The target is an archaeal peroxiredoxin.

Target sequence: MTEGKIMTIVCSQGNFSKVFAALVLATTAKAMDVDVYVYFTFDGIDILKKDVYDSLFEDDPKANAMKEKGAPDIKDLFNIAVETGIHLVPCQLPMDIKGIEKEDIVDFVEEPTGASGFLDKSLDADLSYFL

Starting minibinder: SSEEEEFSAEELREIMDEFYEDFLEAAESGDLKKMIDAIEKMIKKVSGNPKAKRFLEKLLKYFEEAVKKS

Predicted complex (target, then binder):
């Protein structure tokens, strides 16, 4: 049991390959009972906007090719993350810079965090990945 | 061993770093065979953890069913 271990993942790019890999990494670690926090920052915050998420990667050639090959749908991975208790956390600073309000982002994520909240968790992390 | 396997922080980092590197490369290239290889390798490493193994086996089946389409 890897109970008590903490993983942080910074998802800083909103492209399909990075988001897909981040979610697979997060769900794999969560299946081992690691406490997982995925922070969406920089361009990664954009995929959490309701209008973007509704059609997430639908026009992305790589996403479509991988789905045709049988890869799990990206929204199914997000659903698994939420259902298993993975912490999906929007970062407040990029929201402020981009003019994104809490009401603009999907409801299944946690409250946006500031720098102090991010640092508190990251300093405690046993594993950290920056995508 | 009769007891449930537990990874130290160092062991967990080692297996997760390898999986991350392999799977990210495969995902970026869209290389199904490399994705399958990375998942199979990870299944062997987590064989003492039934929950993680089951998740990865389910993921592997998605890719295998795609290969059977013609």
């Amino acid at each position: 049991m890897t109970e008590g271990k903490i993983m942080t993942i910074v998802c800083s790019q909103g492209n399909f390959s990075k988001v897909f890999a981040a979610l697979v990494l997060a769900t794999t670690a969560k299946a081992m009972d690691v406490d997982v926090y995925v922070y969406f920052t920089f361009d990664g915050i954009d995929i959490l906007k309701k209008d973007v998420y509704d059609s997430l990667f639908e026009d992305d050639p790589k996403a479509n090719a991988m789905k045709e090959k049988g890869a799990p749908d990206i929204k199914d991975l997000f659903n698994i993350a939420v259902e298993t208790g993975i912490h999906l956390v929007p970062c407040q600073l990029p929201m402020d810079i981009k003019g994104i309000e809490k009401e603009d982002i999907v409801d299944f994520v946690e409250e946006p965090t500031g720098a102090s909240g991010f640092l508190d968790k990251s300093l405690d992390a046993d594993l950290s990945y920056f995508l | 061993s009769s007891e449930e396997e537990e990874f130290s922080a160092e062991e967990l980092r080692e297996i997760m770093d390898e999986f991350y590197e392999d799977f990210l490369e495969a995902a970026e290239s869209g290389d199904l065979k490399k994705m399958i290889d990375a998942i199979e390798k990870m299944i062997k490493k987590v064989s003492g953890n039934p929950k993680a193994k089951r998740f990865l086996e389910k993921l592997l089946k998605y890719f295998e069913e795609a290969v059977k389409k013609s």

Every structure and binding effect described here is computed rather than measured.

## Round 1: A27S+F63D

The binder's Ala27 makes a backbone hydrogen bond with target Ser17, and its Phe63 rests on target Ala71 and Pro72. The way I see it, the pair is a non-event for predicted binding, so the starting design remains the parent sequence. The pose shifts: Ser27 hydrogen-bonds to target Ser17 and Lys62, while Asp63 only grazes target Gly70. The new polar contacts may offset the lost ring.

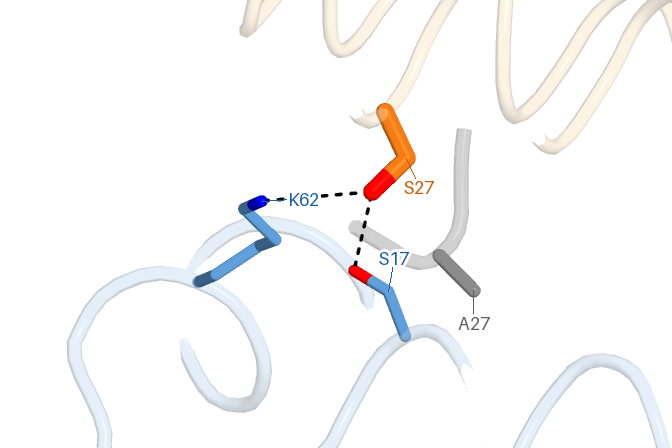
A27S beside target Ser17 and Lys62, with the old binder overlaid on the new pose, the old side chain gray, the new one orange and target residues blue. Only one of the repeated predictions is pictured each time, with dashes for its possible hydrogen bonds; some don't hold up in repeat predictions, and the text doesn't count them.

## Round 2: K51V+F63T

Binder Lys51 forms a salt bridge with target Asp33, and Phe63 covers target Ala71 and Pro72. Applied to the parent sequence, these swaps strongly disfavor predicted binding. No reliable pose emerges, so there are no new contacts to read. Giving up a charge pair and a large ring together is plausibly too much.

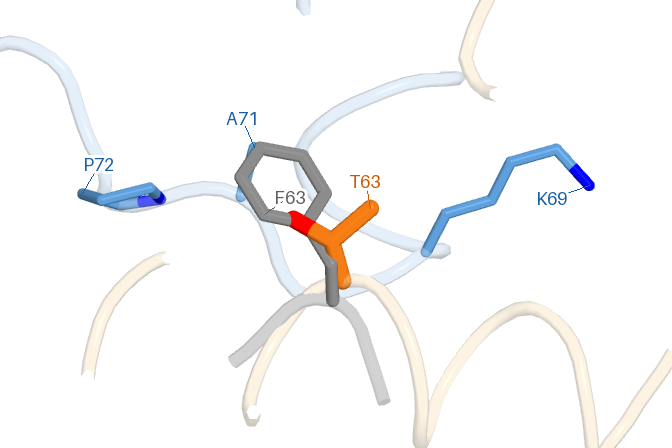
F63T with target Lys69, Ala71 and Pro72.

## Round 3: F63Y

This swap adds a hydroxyl to the binder ring lying on target Ala71 and Pro72. Under F63Y, modelled binding is worse. Tyr63 leaves that patch and just brushes target Phe20, while binder Leu59 and Ala66 lose target Pro72 and Lys69, respectively. The hydroxyl may be hard to accommodate without unseating the third helix.

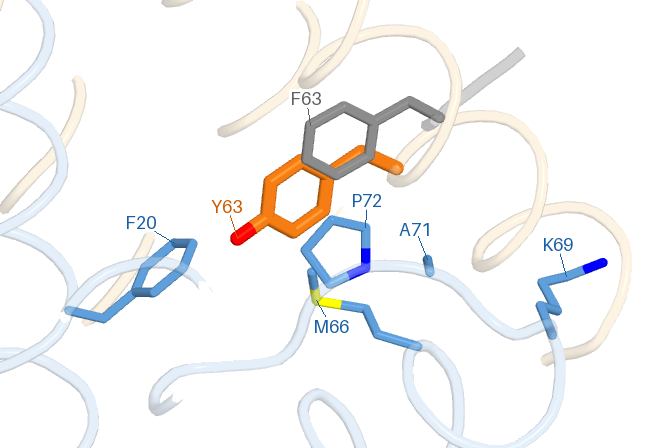
F63Y with target Phe20, Met66, Lys69, Ala71 and Pro72.

## Round 4: D17F+K51S

Binder Asp17 hydrogen-bonds to target Tyr129, and Lys51 pairs with target Asp33. For this combination, the model expects binding to fall. Phe17 hardly reaches target Tyr129, and Ser51 makes only glancing contact with target Ala31. Both polar interactions disappear with little in return, though I can't apportion the cost.

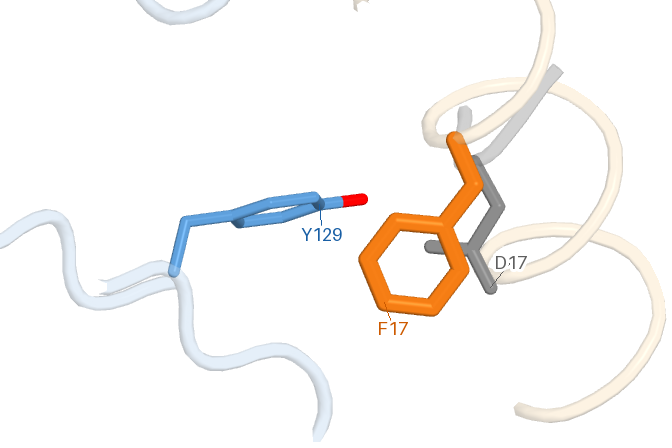
D17F beside target Tyr129.

## Round 5: R13K+N49M

Binder Arg13 hydrogen-bonds to the backbone of target Asp126 and leans on target Leu127, while Asn49 touches target Met32. If I had to sum up the prediction in a word, it'd be better, and both swaps enter the parent sequence.

Lys13 keeps the Leu127 contact without the hydrogen bond. Met49 stays on target Met32, and binder Ala52 gains a backbone hydrogen bond with target Ala31. Methionine probably suits that greasy neighbor better than an amide does, but neither swap is tried alone.

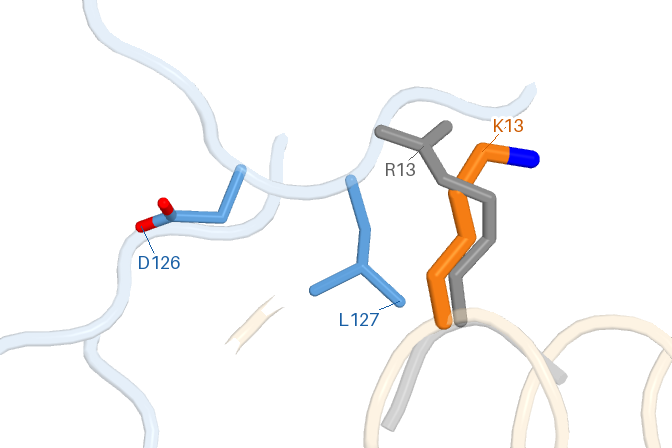
R13K with target Asp126 and Leu127.

## Round 6: K13A+L24Y

Binder Lys13 lies against target Leu127, and Leu24 against target Lys18. The way I see it, this pair is a predicted loss for binding. Ala13 still touches Leu127, and Tyr24 spreads over target Ser17, Lys18 and Ala21. However, binder Tyr20 loses target Tyr129 and Phe23 loses target Ala21, suggesting that the bigger ring disturbs its neighbors.

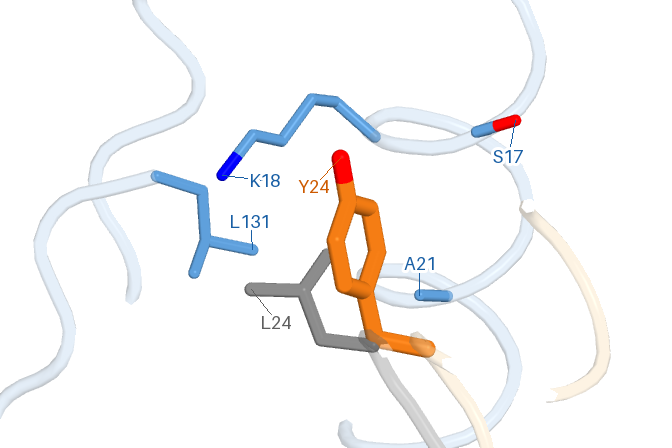
L24Y with target Ser17, Lys18, Ala21 and Leu131.

## Round 7: Y20L+A27V

Binder Tyr20 sits on target Leu25, Tyr129 and Leu131, and Ala27 has its backbone hydrogen bond with target Ser17. Applied to the parent sequence, the pair favors binding in the model, and both swaps are kept.

Leu20 reaches the same residues as the tyrosine. Val27 nestles against target Ser17 and Phe20 and makes a backbone hydrogen bond with target Lys62. Compact hydrophobic side chains seem to fit both spots, enough to outweigh a lost salt bridge between binder Glu28 and target Lys18.

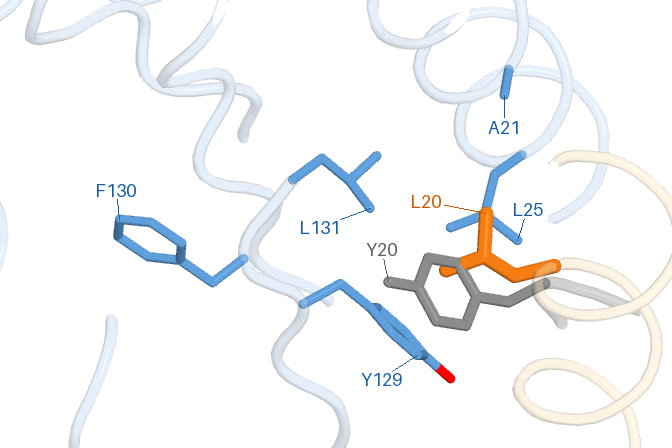
Y20L with target Ala21, Leu25, Tyr129, Phe130 and Leu131.

## Round 8: K69N

The binder's Lys69, near the end of its third helix, only skims a target residue that happens also to be Lys69. Under K69N, predicted binding is much better, and the swap joins the parent sequence.

Asn69 lies against the target lysine and hydrogen-bonds to its backbone. Binder Ala66 also picks up target Ala71, and Phe55 picks up target Ala31. My reading is that a short, neutral amide removes repulsion between like charges and fastens the helix end to this target loop.

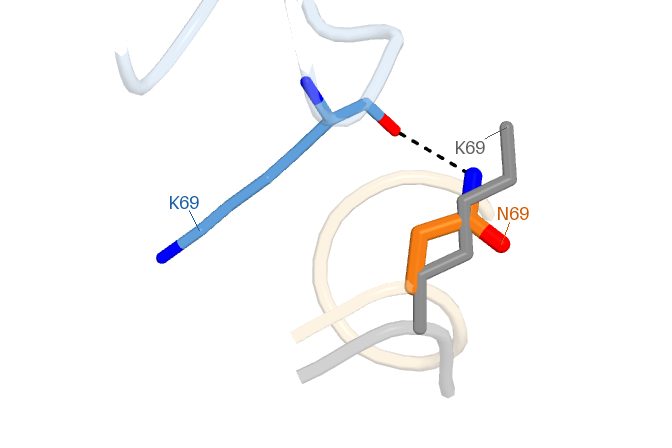
K69N on the binder beside the target's Lys69.

## Round 9: M16L

Binder Met16 reaches among target Met7, Leu25, Ala29 and Leu127. For M16L, the model expects binding to fall. Leu16 retains target Leu25 and Leu127 but misses Met7 and Ala29. A branched side chain probably can't fill this pocket the way long, flexible methionine does.

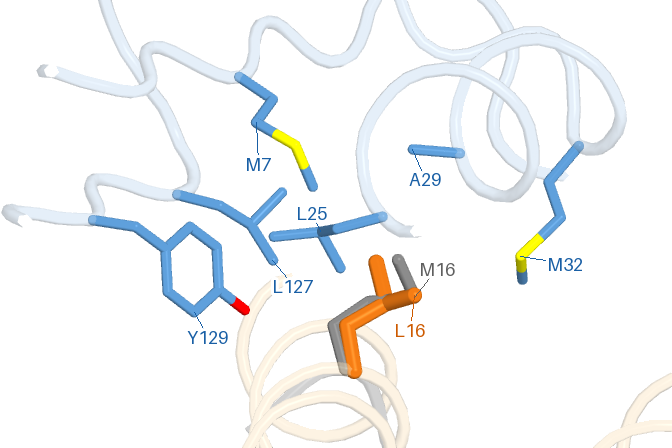
M16L with target Met7, Leu25, Ala29, Met32, Leu127 and Tyr129.

## Round 10: A9W+Y62M

Binder Ala9 touches target Lys5 and Asp126, and Tyr62 lies on target Pro72. In a word, the predicted result is worse. Trp9 contacts only target Lys5, and Met62 stays on Pro72. Binder Met16 loses target Leu127, and Asn69 packs less against target Lys69. Tryptophan may be too bulky here, or the proline may prefer an aromatic partner.

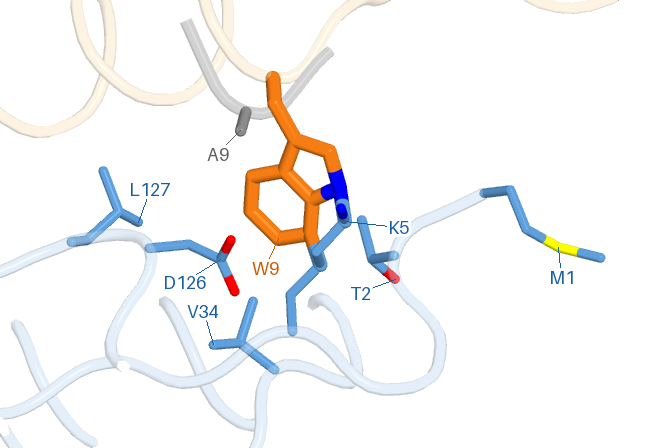
A9W with target Met1, Thr2, Lys5, Val34, Asp126 and Leu127.

## Round 11: L59K

Binder Leu59 rests against target Pro72. The way I see it, L59K is a large loss for predicted binding. Lys59 finds no stable partner on the target, binder Phe19 and Met42 come off target Thr28, and Lys51 comes off target Ala31. A charge in this largely nonpolar area likely disrupts packing well beyond its own position.

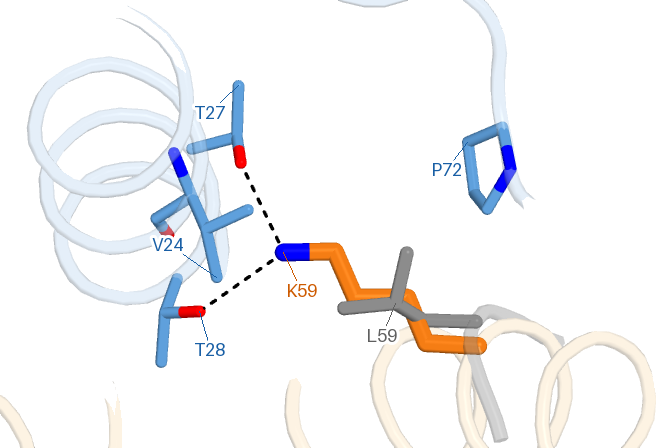
L59K with target Val24, Thr27, Thr28 and Pro72.

## Round 12: E5Y+L24F

Binder Glu5 scarcely meets target Met1, while Leu24 contacts target Lys18 and Ala21. Applied to the parent sequence, these swaps strongly disfavor modelled binding. Tyr5 has no lasting target contact, and Phe24 adds target Ser17 to the leucine's partners. A ring at 24 is again suspect, but the contacts don't explain so large a drop.

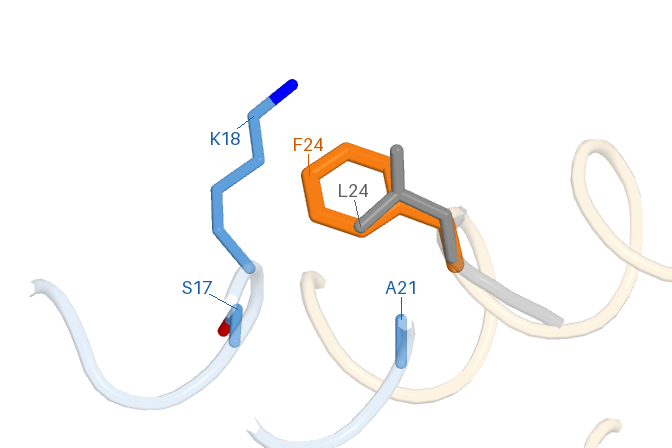
L24F with target Ser17, Lys18 and Ala21.

## Round 13: L20S+V27K

Binder Leu20 covers target Leu25, Tyr129 and Leu131. Val27 touches target Ser17 and Phe20 and has a backbone hydrogen bond with target Lys62. Under this pair, predicted binding is much worse.

Ser20 loses Leu131, Lys27 loses the bond to Lys62, and binder Leu24 slips off target Lys18 and Ala21. Serine likely leaves a hydrophobic patch underfilled, while lysine brings positive charge toward a lysine-rich part of the target.

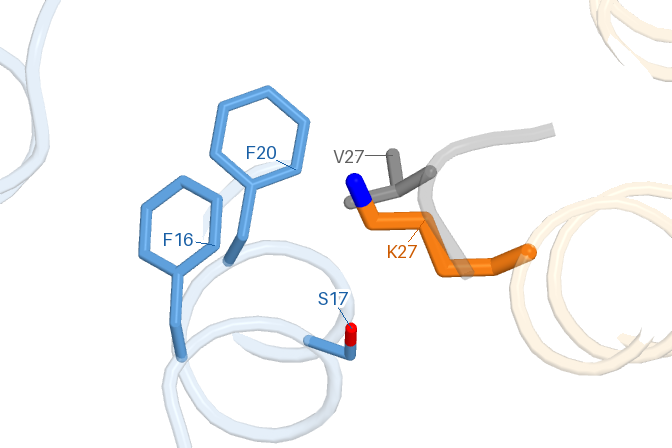
V27K with target Phe16, Ser17 and Phe20.

## Round 14: L24Y

Tyrosine is now tried alone in place of binder Leu24, which contacts target Lys18 and Ala21. For L24Y, the model expects binding to fall. Tyr24 adds target Ser17, but binder Asn69 loses its hold on target Lys69 and Ala66 leaves target Ala71. I infer that the extra bulk nudges the binder enough to loosen its third helix.

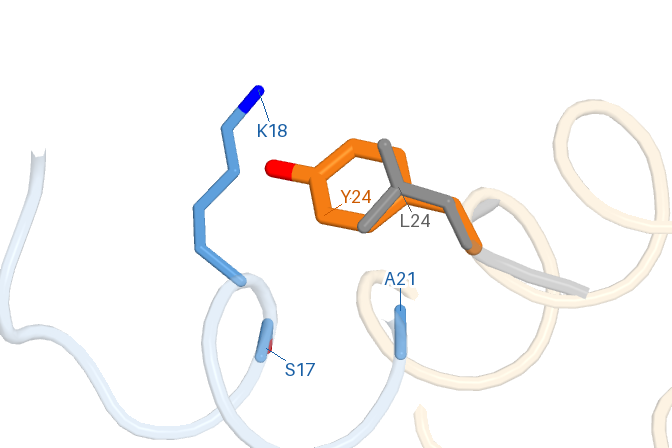
L24Y with target Ser17, Lys18 and Ala21.

## Round 15: A9V+F63Y

Binder Ala9 meets target Lys5 and Asp126, and Phe63 now contacts target Phe20, Ala71 and Pro72. If I had to sum up the prediction, it'd be much worse.

Val9 keeps the alanine's partners, while Tyr63 trades target Phe20 for Met66. Binder Val27 loses its backbone bond with target Lys62, and Leu12 loses target Lys5. Tyrosine was already unfavorable alone in round 3, and valine, a poorer helix former than alanine, may add to the cost.

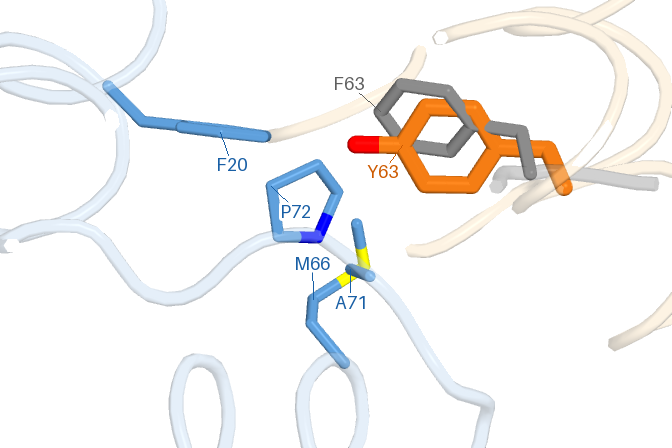
F63Y with target Phe20, Met66, Ala71 and Pro72.

## Round 16: L32D

Binder Leu32, in the second helix, lightly brushes target Met66 and Lys69. The way I see it, L32D is a predicted loss for binding. Asp32 does form a salt bridge with target Lys69, but binder Met35 loses target Met66, Met42 loses target Thr28, and Val27 loses its bond with target Lys62. The charge pair apparently can't repay the disturbance around it.

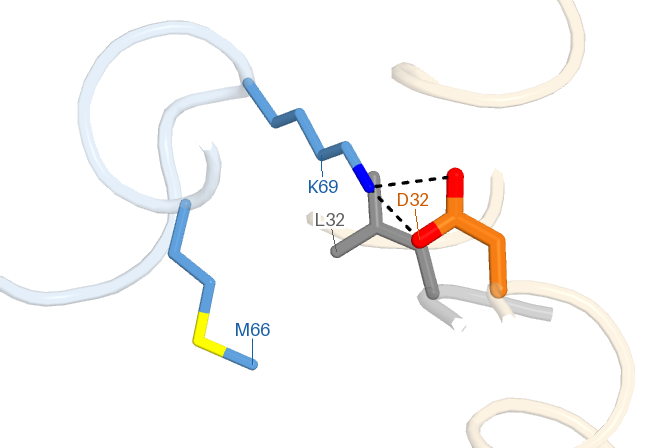
L32D with target Met66 and Lys69.

## Round 17: F23W

Binder Phe23 sits on target Phe20, Ala21 and Val24. Applied to the parent sequence, F23W disfavors predicted binding. Trp23 has the same partners, but binder Leu24 loses target Ala21, Ala66 loses target Ala71, and Asn69 loses its hydrogen bond to target Lys69. The larger ring probably acts as a wedge where phenylalanine already fills the space.

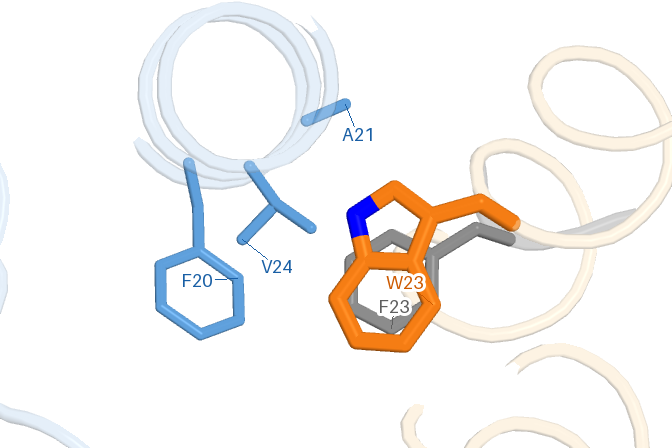
F23W with target Phe20, Ala21 and Val24.

## Round 18: M16V+F63L

Binder Met16 contacts target Met7, Leu25, Ala29 and Leu127, while Phe63 contacts target Phe20, Ala71 and Pro72. Under these swaps, modelled binding is much worse. Val16 exchanges target Ala29 for Tyr129, Leu63 is left with a faint touch on Ala71, and binder Phe19 and Met42 lose target Thr28. Both replacements are hydrophobic, so size and shape are the likely problem.

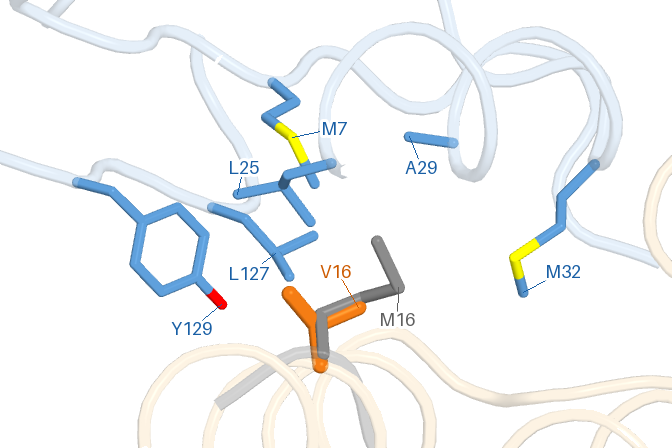
M16V with target Met7, Leu25, Ala29, Met32, Leu127 and Tyr129.

## Round 19: A9L+K51Y

Binder Ala9 touches target Lys5 and Asp126, while Lys51 lies on target Ala31 and pairs with target Asp33. For this pair, the model expects binding to fall sharply. Leu9 keeps the alanine's contacts, but Tyr51 retains only Ala31, and binder Asn69 comes away from target Lys69. The missing salt bridge and crowding at position 9 are both plausible causes.

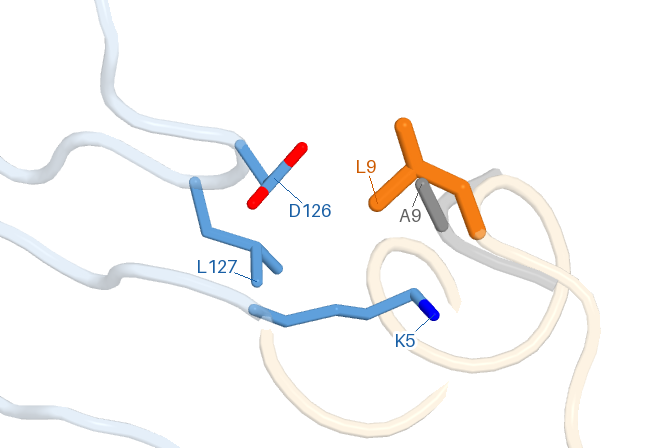
A9L with target Lys5, Asp126 and Leu127.

## What this target wants

The best design is the parent sequence from round 8, carrying R13K+Y20L+A27V+N49M+K69N. Its modelled interface is confident, and it is predicted to bind much better than the starting design.

Final sequence: SSEEEEFSAEELKEIMDEFLEDFLEAVESGDLKKMIDAIEKMIKKVSGMPKAKRFLEKLLKYFEEAVKNS

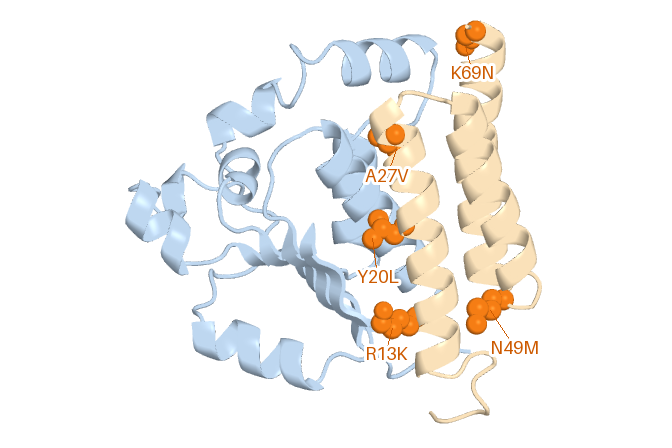
The final complex, with the target pale blue, the binder pale orange and side chains that differ from the start as orange spheres.

The predictions favor a closely fitted hydrophobic face along the target helix that carries Phe20, Val24, Leu25 and Thr28. On the binder's first helix, that means flexible Met16, Phe23 rather than tryptophan, and compact aliphatic side chains at 20, 24 and 27. Binder Met49 meets target Met32, while Leu59, Tyr62 and Phe63 cover the target loop around Pro72.

At the edges, the predictions favor specific polar partners, above all neutral binder Asn69 against the backbone of target Lys69. Binder Lys51 with target Asp33 and binder Asp17 with target Tyr129 also look worth keeping, as does a small residue at binder position 9, though these were only changed in pairs.

The clearest things to avoid in the binder are lysine at 59 or 69, branched replacements at 16, extra bulk at 23 or 24, tyrosine at 63 and aspartate at 32. In these models, a new local contact often fails to help when existing contacts elsewhere are lost.